A loop glutamate, followed directly by a glycine and a proline, was the landmark of this site on a DNA-binding MarR family transcriptional regulator from Sphingomonadaceae. The binder was a nanobody (VHH) of 113 residues, numbered here sequentially along the chain. Every structure and every effect on binding was computed by prediction, and none was measured.

Target sequence: MDVQAYEAPLTKWKATVLDYVRSGVPDLTNRQMALLMLIHMDEGPHTIRGVAKLLKVTKPVITRALNRLTDLRLARRAPNPADKRDVFAVATPEGAEFLQKLQRLSLGHA

Starting binder sequence: EVQLVESGGGVVQPGGSLRLSCVASRIFSRNNVMAWYRQTPGNQRDWLATIFGRSSTSYADSVKGRFTVSRDNAKNTVYLQMNSLRPEDTALYYCRDEGSGYWGQGTLVTVSS

Modelled complex:
């Protein structure tokens, strides 16, 4: 029986993942990558509460993901004056460069 | 690497208006977050307003309804329109690129009769 091979979108995704690993950039979890992309690609404001609701996870999950991203300088915290117990997660130049590299890896698999 | 230059400060009477400008050396992305702060002697810098990307904004209660933040990405410029100025608005006004943490040098606003 001819089992259909994986289709082009997944094949391109695999190639991108392999190139990501080869590139030596920091290895991010799916949650960390989702947070990074939301912060840099969607217009804010982005808060821990708002992202937790959007991704249907708890606030501590987003806090830990944001901690990792800030340690890597891929995101920053900014004050949230409407709710002092929450913070804005904001884009950084280093995070933008990381995503531009990822985009270049993806485009290399046309 | 980002340089920020504020301008437009000056002396104005109570009830007057000023428009501050902050010119950035470049804007890194459409989601670059810019903010305005002010500082009086002996105090920490107080947050006033933030613009997220093109149009989403947030304001401190002390300036809401009187101050408006906006941007012109073609000119790499963020503005603070200040209306109905009061003597307590006298301060050194700074812009900040929240993604990089860089500050401008500040521009002085004095509200005095």
């Amino acid at each position: 029986m001819d089992v259909q091979a994986y289709e082009a979108p997944l094949t391109k995704w695999k190639a991108t993942v392999l190139d990501y690993v080869r590139s030596g950039v920091p290895d991010l979890t799916n949650r960390q990558m989702a947070l990074l992309m939301l912060i840099h690609m969607d217009e804010g404001p982005h808060t821990i509460r708002g992202v937790a609701k959007l991704l249907k996870v708890t606030k501590p999950v987003i806090t830990r993901a944001l901690n990792r991203l800030t340690d890597l300088r891929l995101a920053r915290r900014a004050p949230n004056p409407a709710d002092k117990r929450d913070v804005f997660a904001v884009a950084t130049p280093e995070g933008a460069e990381f995503l531009q590299k990822l985009q270049r890896l993806s485009l290399g698999h046309a | 690497e980002v340089q920020l230059v504020e301008s437009g400060g000056g002396v104005v009477q109570p009830g007057g208006s000023l428009r501050l400008s902050c010119v950035a050396s470049r804007i890194f992305s459409r989601n670059n977050v810019m903010a305005w702060y002010r500082q009086t002697p002996g105090n920490q810098r107080d947050w006033l307003a933030t613009i997220f990307g093109r149009s989403s904004t947030s304001y401190a209660d002390s300036v809401k309804g009187r101050f408006t933040v906006s941007r012109d990405n073609a000119k790499n410029t963020v503005y603070l329109q200040m209306n109905s100025l009061r003597p307590e608005d006298t301060a050194l006004y700074y812009c900040r690129d929240e993604g990089s943490g860089y500050w401008g040098q500040g521009t002085l606003v004095t509200v005095s009769s």

In the starting model, the binder's CDR2 lay along that loop, with S55 and S56 hydrogen bonding to target E43 and F52 resting on target G44, P45 and F88. CDR1 reached the helix end at target H40 and M41, as well as V90 and P93, while CDR3 lay by target R76. Each variant was made from the best design so far, the parent sequence, and compared with it.

## F52I, R54K and S56V

Under the F52I, R54K, S56V variant, interaction with the target was predicted to be disfavoured. All three substitutions fell in CDR2. Isoleucine removed the ring that had covered target G44, P45 and F88, valine removed a hydroxyl that had bonded to target E43, and lysine replaced an arginine that only grazed E43. The variant could not be placed reliably on the target, so the cause remained unresolved, and the parent sequence was kept.

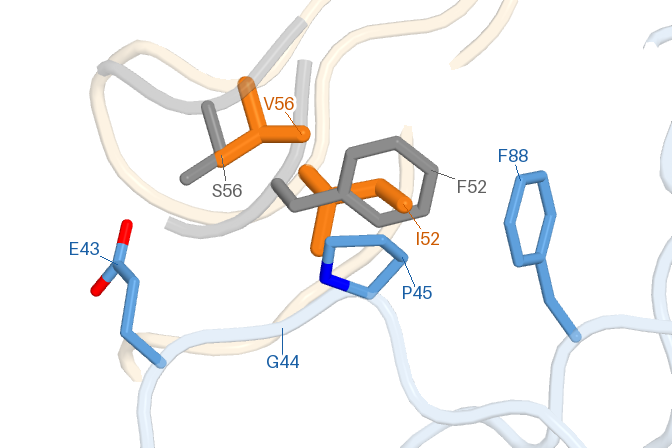
F52I and S56V near target E43, G44, P45 and F88, with old side chains in gray, new ones in orange and target residues in blue. Dashes in these pictures mark polar contacts in a single prediction; some don't hold up in repeat predictions, and the text doesn't count them.

## R30G

All told, the R30G variant was predicted to bind the target no differently. The CDR1 arginine had only brushed target M41, and glycine made no lasting contact. The long, charged side chain apparently contributed little, and the substitution was not adopted.

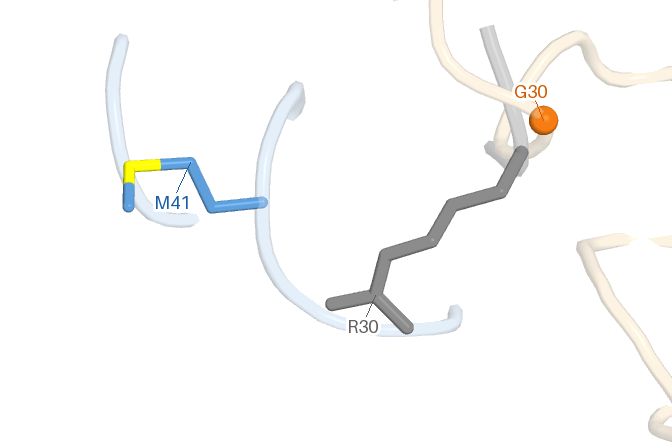
R30G beside target M41.

## S29G and F52I

The predicted affinity of the S29G, F52I variant sank below that of the parent sequence, which was retained. Again no dependable binding mode emerged. S29 in CDR1 had held no stable contact, so suspicion fell on the loss of the binder's F52 ring, whose flat face a branched isoleucine would imitate poorly. A glycine could also have loosened CDR1, however.

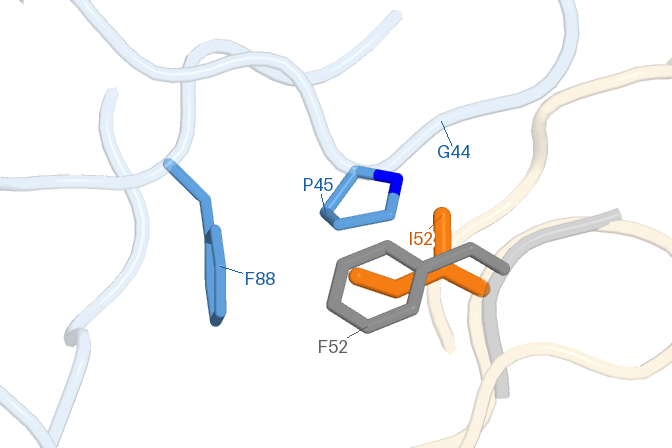
F52I against target G44, P45 and F88.

## F28M, G53W and R54K

Under the F28M, G53W, R54K variant, the modelled interaction was disfavoured, and the parent sequence stood. In CDR1, methionine gave up the packing of F28 on target P93. In CDR2, K54 settled against target E43, while W53 merely skimmed it, as glycine had.

Binder W47 picked up target P79, but F52 left target G44, and the backbones of S55 and S56 lost their bonds to E43. A bulky residue may have disturbed the CDR2 turn, although this variant did not isolate it.

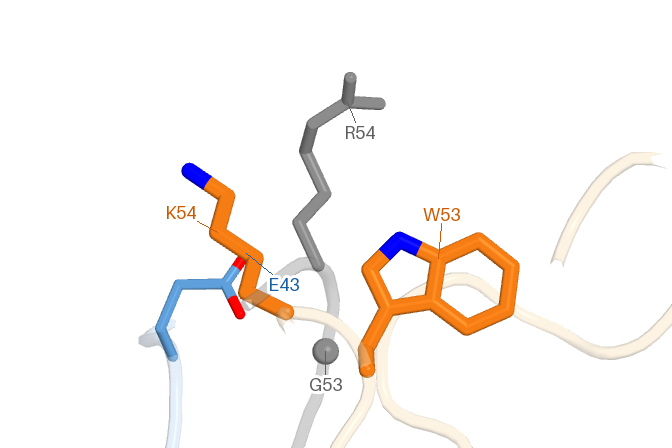
R54K and G53W beside target E43.

## S58Q

All told, the S58Q variant was predicted to bind more strongly, and it became the parent sequence. The CDR2 serine had made no persistent contact, whereas glutamine hydrogen bonded to N80 in a second target loop. Its longer side chain presumably carried an amide across a gap that serine could not span. The gain came despite the loss of the side-chain bond from binder S56 to target E43.

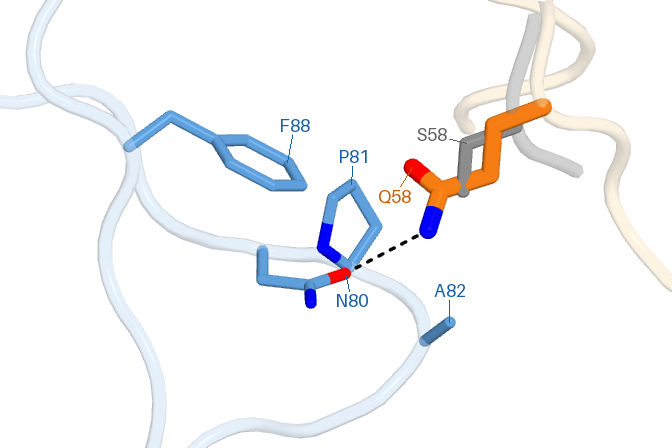
S58Q near target N80, P81, A82 and F88.

## F52W

The F52W variant's computed affinity fell below that of the parent sequence, and it was set aside. Tryptophan still covered target G44, P45 and F88, and binder S56 regained its bond to target E43. Missing was a main-chain hydrogen bond that F52 made with G44 in the parent sequence. The larger ring probably held the two backbones slightly out of register.

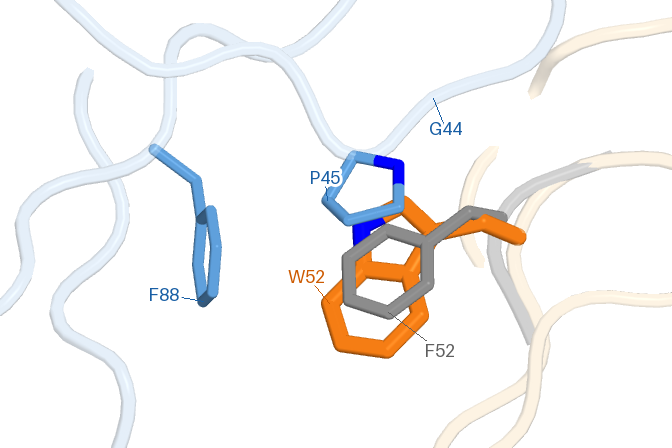
F52W against target G44, P45 and F88.

## G53Y, G99K and G101S

Under the G53Y, G99K, G101S variant, interaction was predicted to be strongly disfavoured, leaving the parent sequence in place. Each glycine had only glancing contacts: G53 in CDR2 with target E43, G99 in CDR3 with target R76 and V90 to P93, and G101 with R76. The variant had no credible placement. Added bulk, lost backbone freedom or a lysine near the positive R76 could each have contributed.

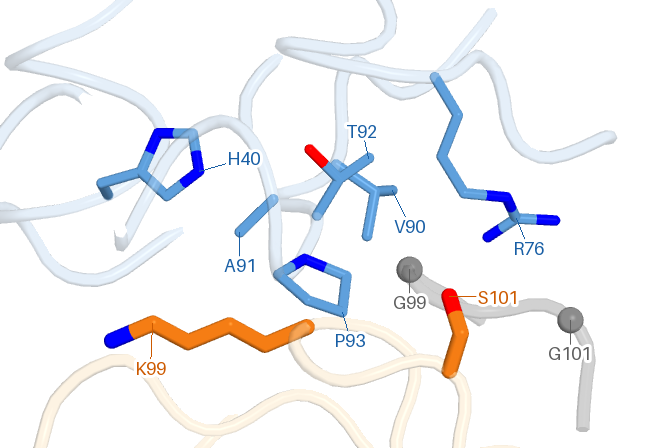
G99K and G101S near target H40, R76 and V90 to P93.

## F52Y

All told, the F52Y variant was expected to bind more weakly, and it was not kept. Like tryptophan, tyrosine preserved the packing on target G44, P45 and F88 but lost the main-chain bond to G44. Even an added hydroxyl was unwelcome, which suggested a close fit around phenylalanine.

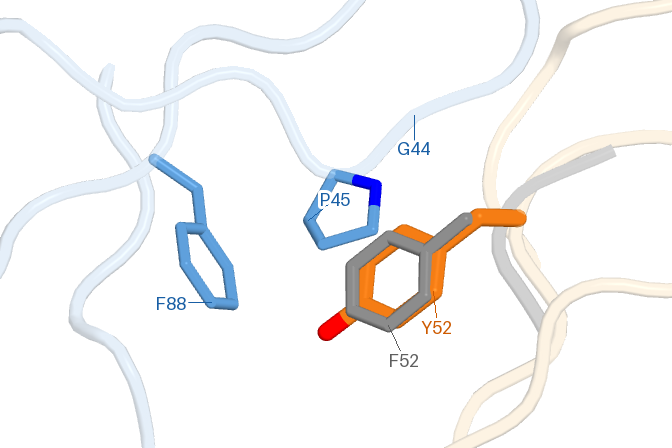
F52Y against target G44, P45 and F88.

## N31D, F52Y and S100T

The predicted affinity of the N31D, F52Y, S100T variant sank far below that of the parent sequence, which stayed. N31 in CDR1 had hydrogen bonded to the backbone of target H40 and M41, and aspartate made no stable contact. Aspartate lacks the amide NH that can donate to carbonyls at a helix end, a plausible reason for the loss.

Y52 again lacked the bond to target G44, while T100 in CDR3 rested on target P93 as serine had. Binder Q58 let go of target N80, and S56 traded packing on E43 for a hydrogen bond. The drop exceeded that of F52Y alone, so the other substitutions probably added to it.

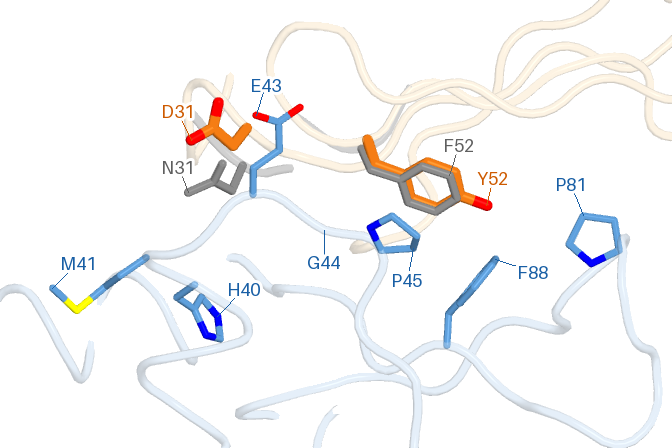
F52Y and N31D near target H40, M41, E43, G44, P45 and F88.

## F52S and R96W

Under the F52S, R96W variant, the computed interaction was heavily disfavoured, and both substitutions were dropped. Tryptophan removed a like-charge pairing between R96 in CDR3 and target R76, but serine stripped away the ring that covered target G44, P45 and F88. No trustworthy complex was obtained, so any benefit of removing the charge remained unknown.

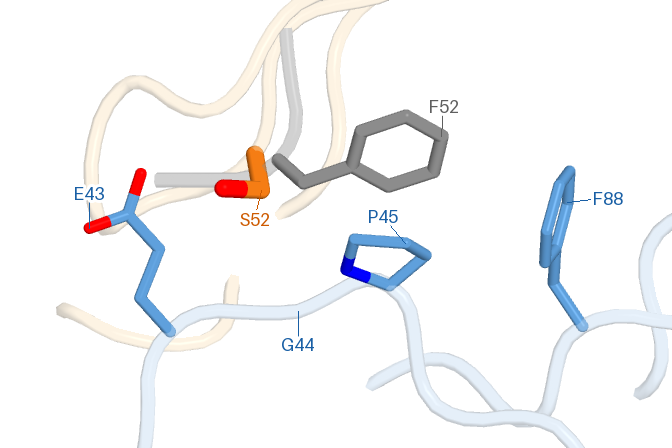
F52S near target E43, G44, P45 and F88, with the variant laid onto the earlier design's pose.

## G53H

All told, the G53H variant was predicted to bind far more weakly, and the parent sequence was retained. Histidine, like glycine, scarcely met target E43, yet the backbones of binder S55 and S56 lost their bonds to it, as in the variant containing G53W. CDR1 also shifted: R30 bonded to the backbone of target M41, and N31 exchanged M41 for I39 and D42.

This single substitution implied that glycine mattered for the shape of the CDR2 turn. A residue can evidently support an interface while hardly touching the target itself.

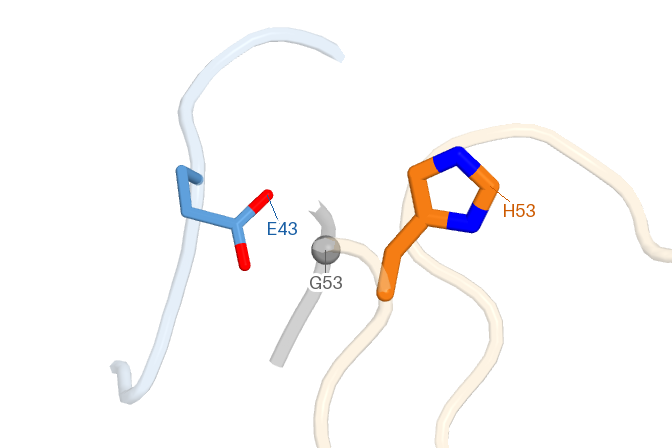
G53H beside target E43.

## S29F and S56N

The S29F, S56N variant's predicted affinity rose above that of the parent sequence, and both substitutions were carried forward. Where S29 had just grazed target H40, phenylalanine lay across target A91, T92, P93 and A96, a largely nonpolar surface suited to a ring. N56 reproduced the contacts of serine with target E43 and G44. Binder S55 gained a bond to E43, while S100 left P93. The new packing was an attractive explanation, but neither substitution was tested alone.

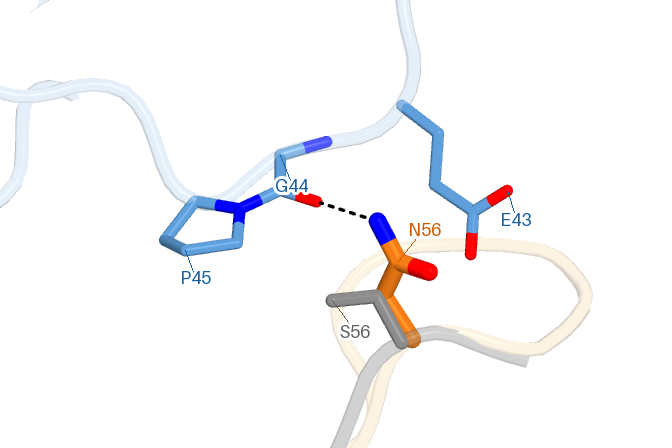
S56N beside target E43, G44 and P45.

## N32T, V33T and G101E

Under the N32T, V33T, G101E variant, interaction was predicted to be favoured, and it became the parent sequence. Local contacts did not explain this. In CDR1, T32 stayed clear of the target and T33 packed on target V90 like the similarly shaped valine. In CDR3, E101 only brushed target R76, although its charge was complementary.

The changes lay elsewhere. Binder F29 withdrew from target A91, T92 and P93, while binder V2 met P93, R26 bonded to the backbone of A91, and I27 reached A96. CDR1 appeared to have reseated, with no one substitution identifiable as the cause.

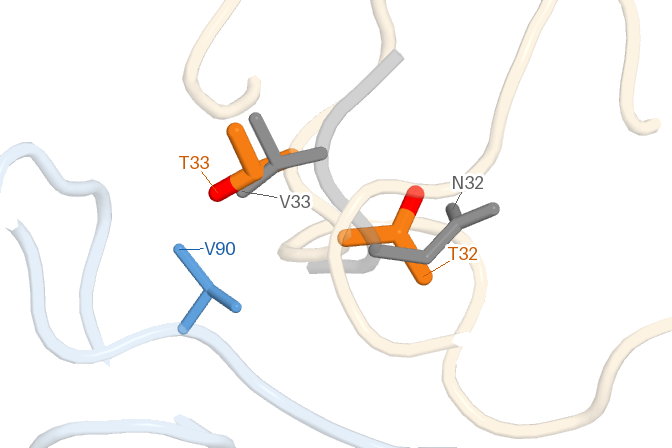
V33T and N32T near target V90.

## I27V, F28L and G99A

All told, the I27V, F28L, G99A variant was modelled as binding more weakly, and it was not adopted. In CDR1, I27 had lain on target A96, E97 and Q100, and F28 on A96 and L99. Both smaller replacements lost hold of this helix, perhaps for lack of reach.

In CDR3, A99 packed on target T92 and made a backbone bond to R76, while E98 lost its own. Binder F29 and E101 gained packing on P93 and R76 respectively, but V2 left P93 and R26 lost its bond to A91.

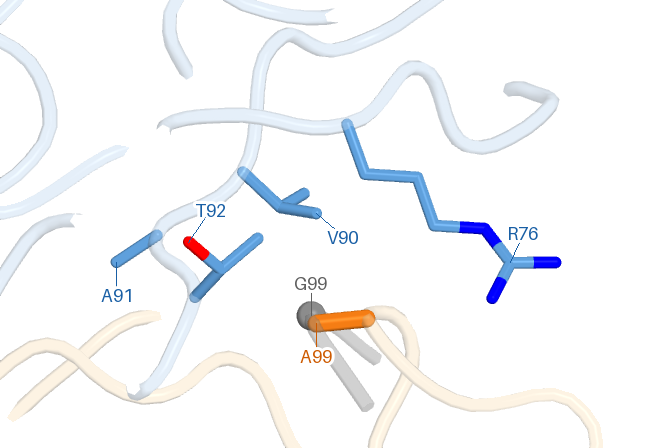
G99A near target R76, V90, A91 and T92.

## N56D and Q58G

The expected affinity of the N56D, Q58G variant fell far below that of the parent sequence, which was kept. D56 lost the asparagine's bonds to target E43 and G44 and rested only on P45, plausibly because its carboxylate was repelled by E43. Glycine removed the bond to target N80, so CDR2 lost hydrogen bonds to both loops at once. In CDR1, R26 switched from target A91 to T92, F28 left L99, and N31 lost its bond to M41.

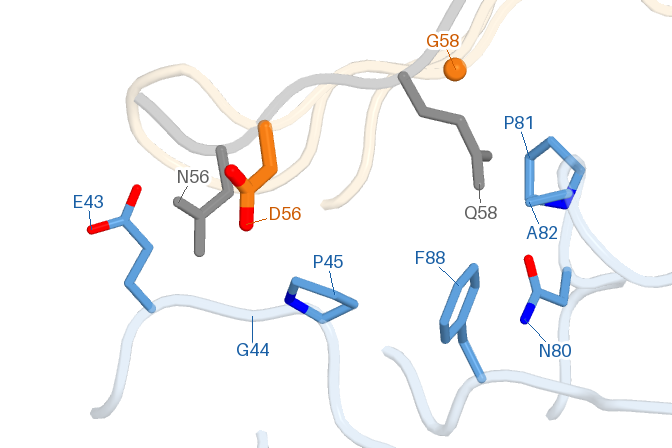
N56D and Q58G near target E43, G44, P45 and N80.

## R26I and F28Y

Under the R26I, F28Y variant, the predicted interaction was disfavoured, and neither CDR1 substitution was retained. R26 had bonded to the backbone of target A91 and lain along T92 and P93, whereas the shorter, nonpolar isoleucine made no lasting contact. Y28 moved onto that stretch, keeping target A96 but leaving L99. Binder I27 also lost target Q100, and N31 its bond to M41. The ring seemed a poor replacement for the arginine there, though the two effects were not separated.

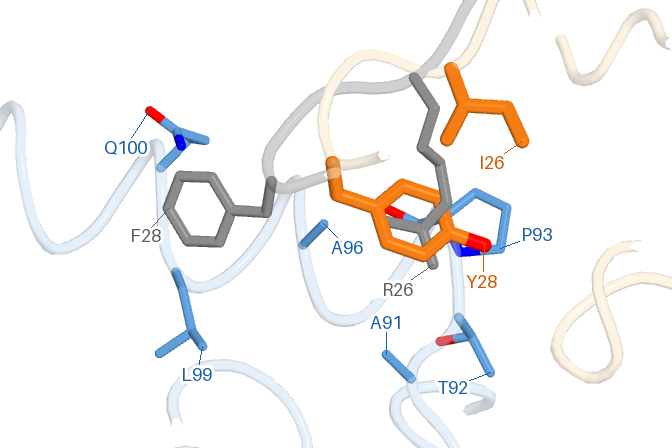
F28Y and R26I near target A91, T92, P93, A96, L99 and Q100.

## What the target wanted

The best design overall combined S29F, N32T, V33T, S56N, S58Q and G101E. It was predicted to bind far better than the starting design, with a confidently modelled interface.

Final binder sequence: EVQLVESGGGVVQPGGSLRLSCVASRIFFRNTTMAWYRQTPGNQRDWLATIFGRSNTQYADSVKGRFTVSRDNAKNTVYLQMNSLRPEDTALYYCRDEGSEYWGQGTLVTVSS

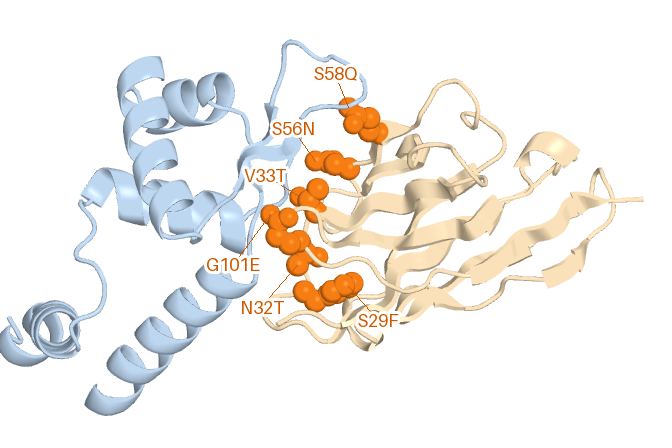
The whole final complex, with the target in pale blue, the binder in pale orange and side chains that differ from the start as orange spheres.

The predictions favoured a CDR2 fitted closely to the target's E43 to P45 loop. That meant phenylalanine at binder position 52, glycine at 53, small neutral polar residues at 55 and 56, and glutamine at 58 to reach target N80. Single substitutions directly supported the choices at 52, 53 and 58.

On evidence from combined substitutions, they also favoured a CDR1 with arginine at 26 for the backbone of target A91, large nonpolar residues at 27 and 28 for the helix around target A96, and an amide at 31 for the backbone of target M41. F29 and the threonines at 32 and 33 arrived in favoured combinations, with their own shares unknown. Binder W47 packed on target P81 and A82, and the CDR3 backbone bonded to R76, though neither contact was tested in isolation.

The predictions argued against other side chains tried at binder position 52 and against rings at 53. More tentatively, they disfavoured smaller residues at 27 and 28, and aspartate at 31 or 56, facing the target's backbone and acidic loop.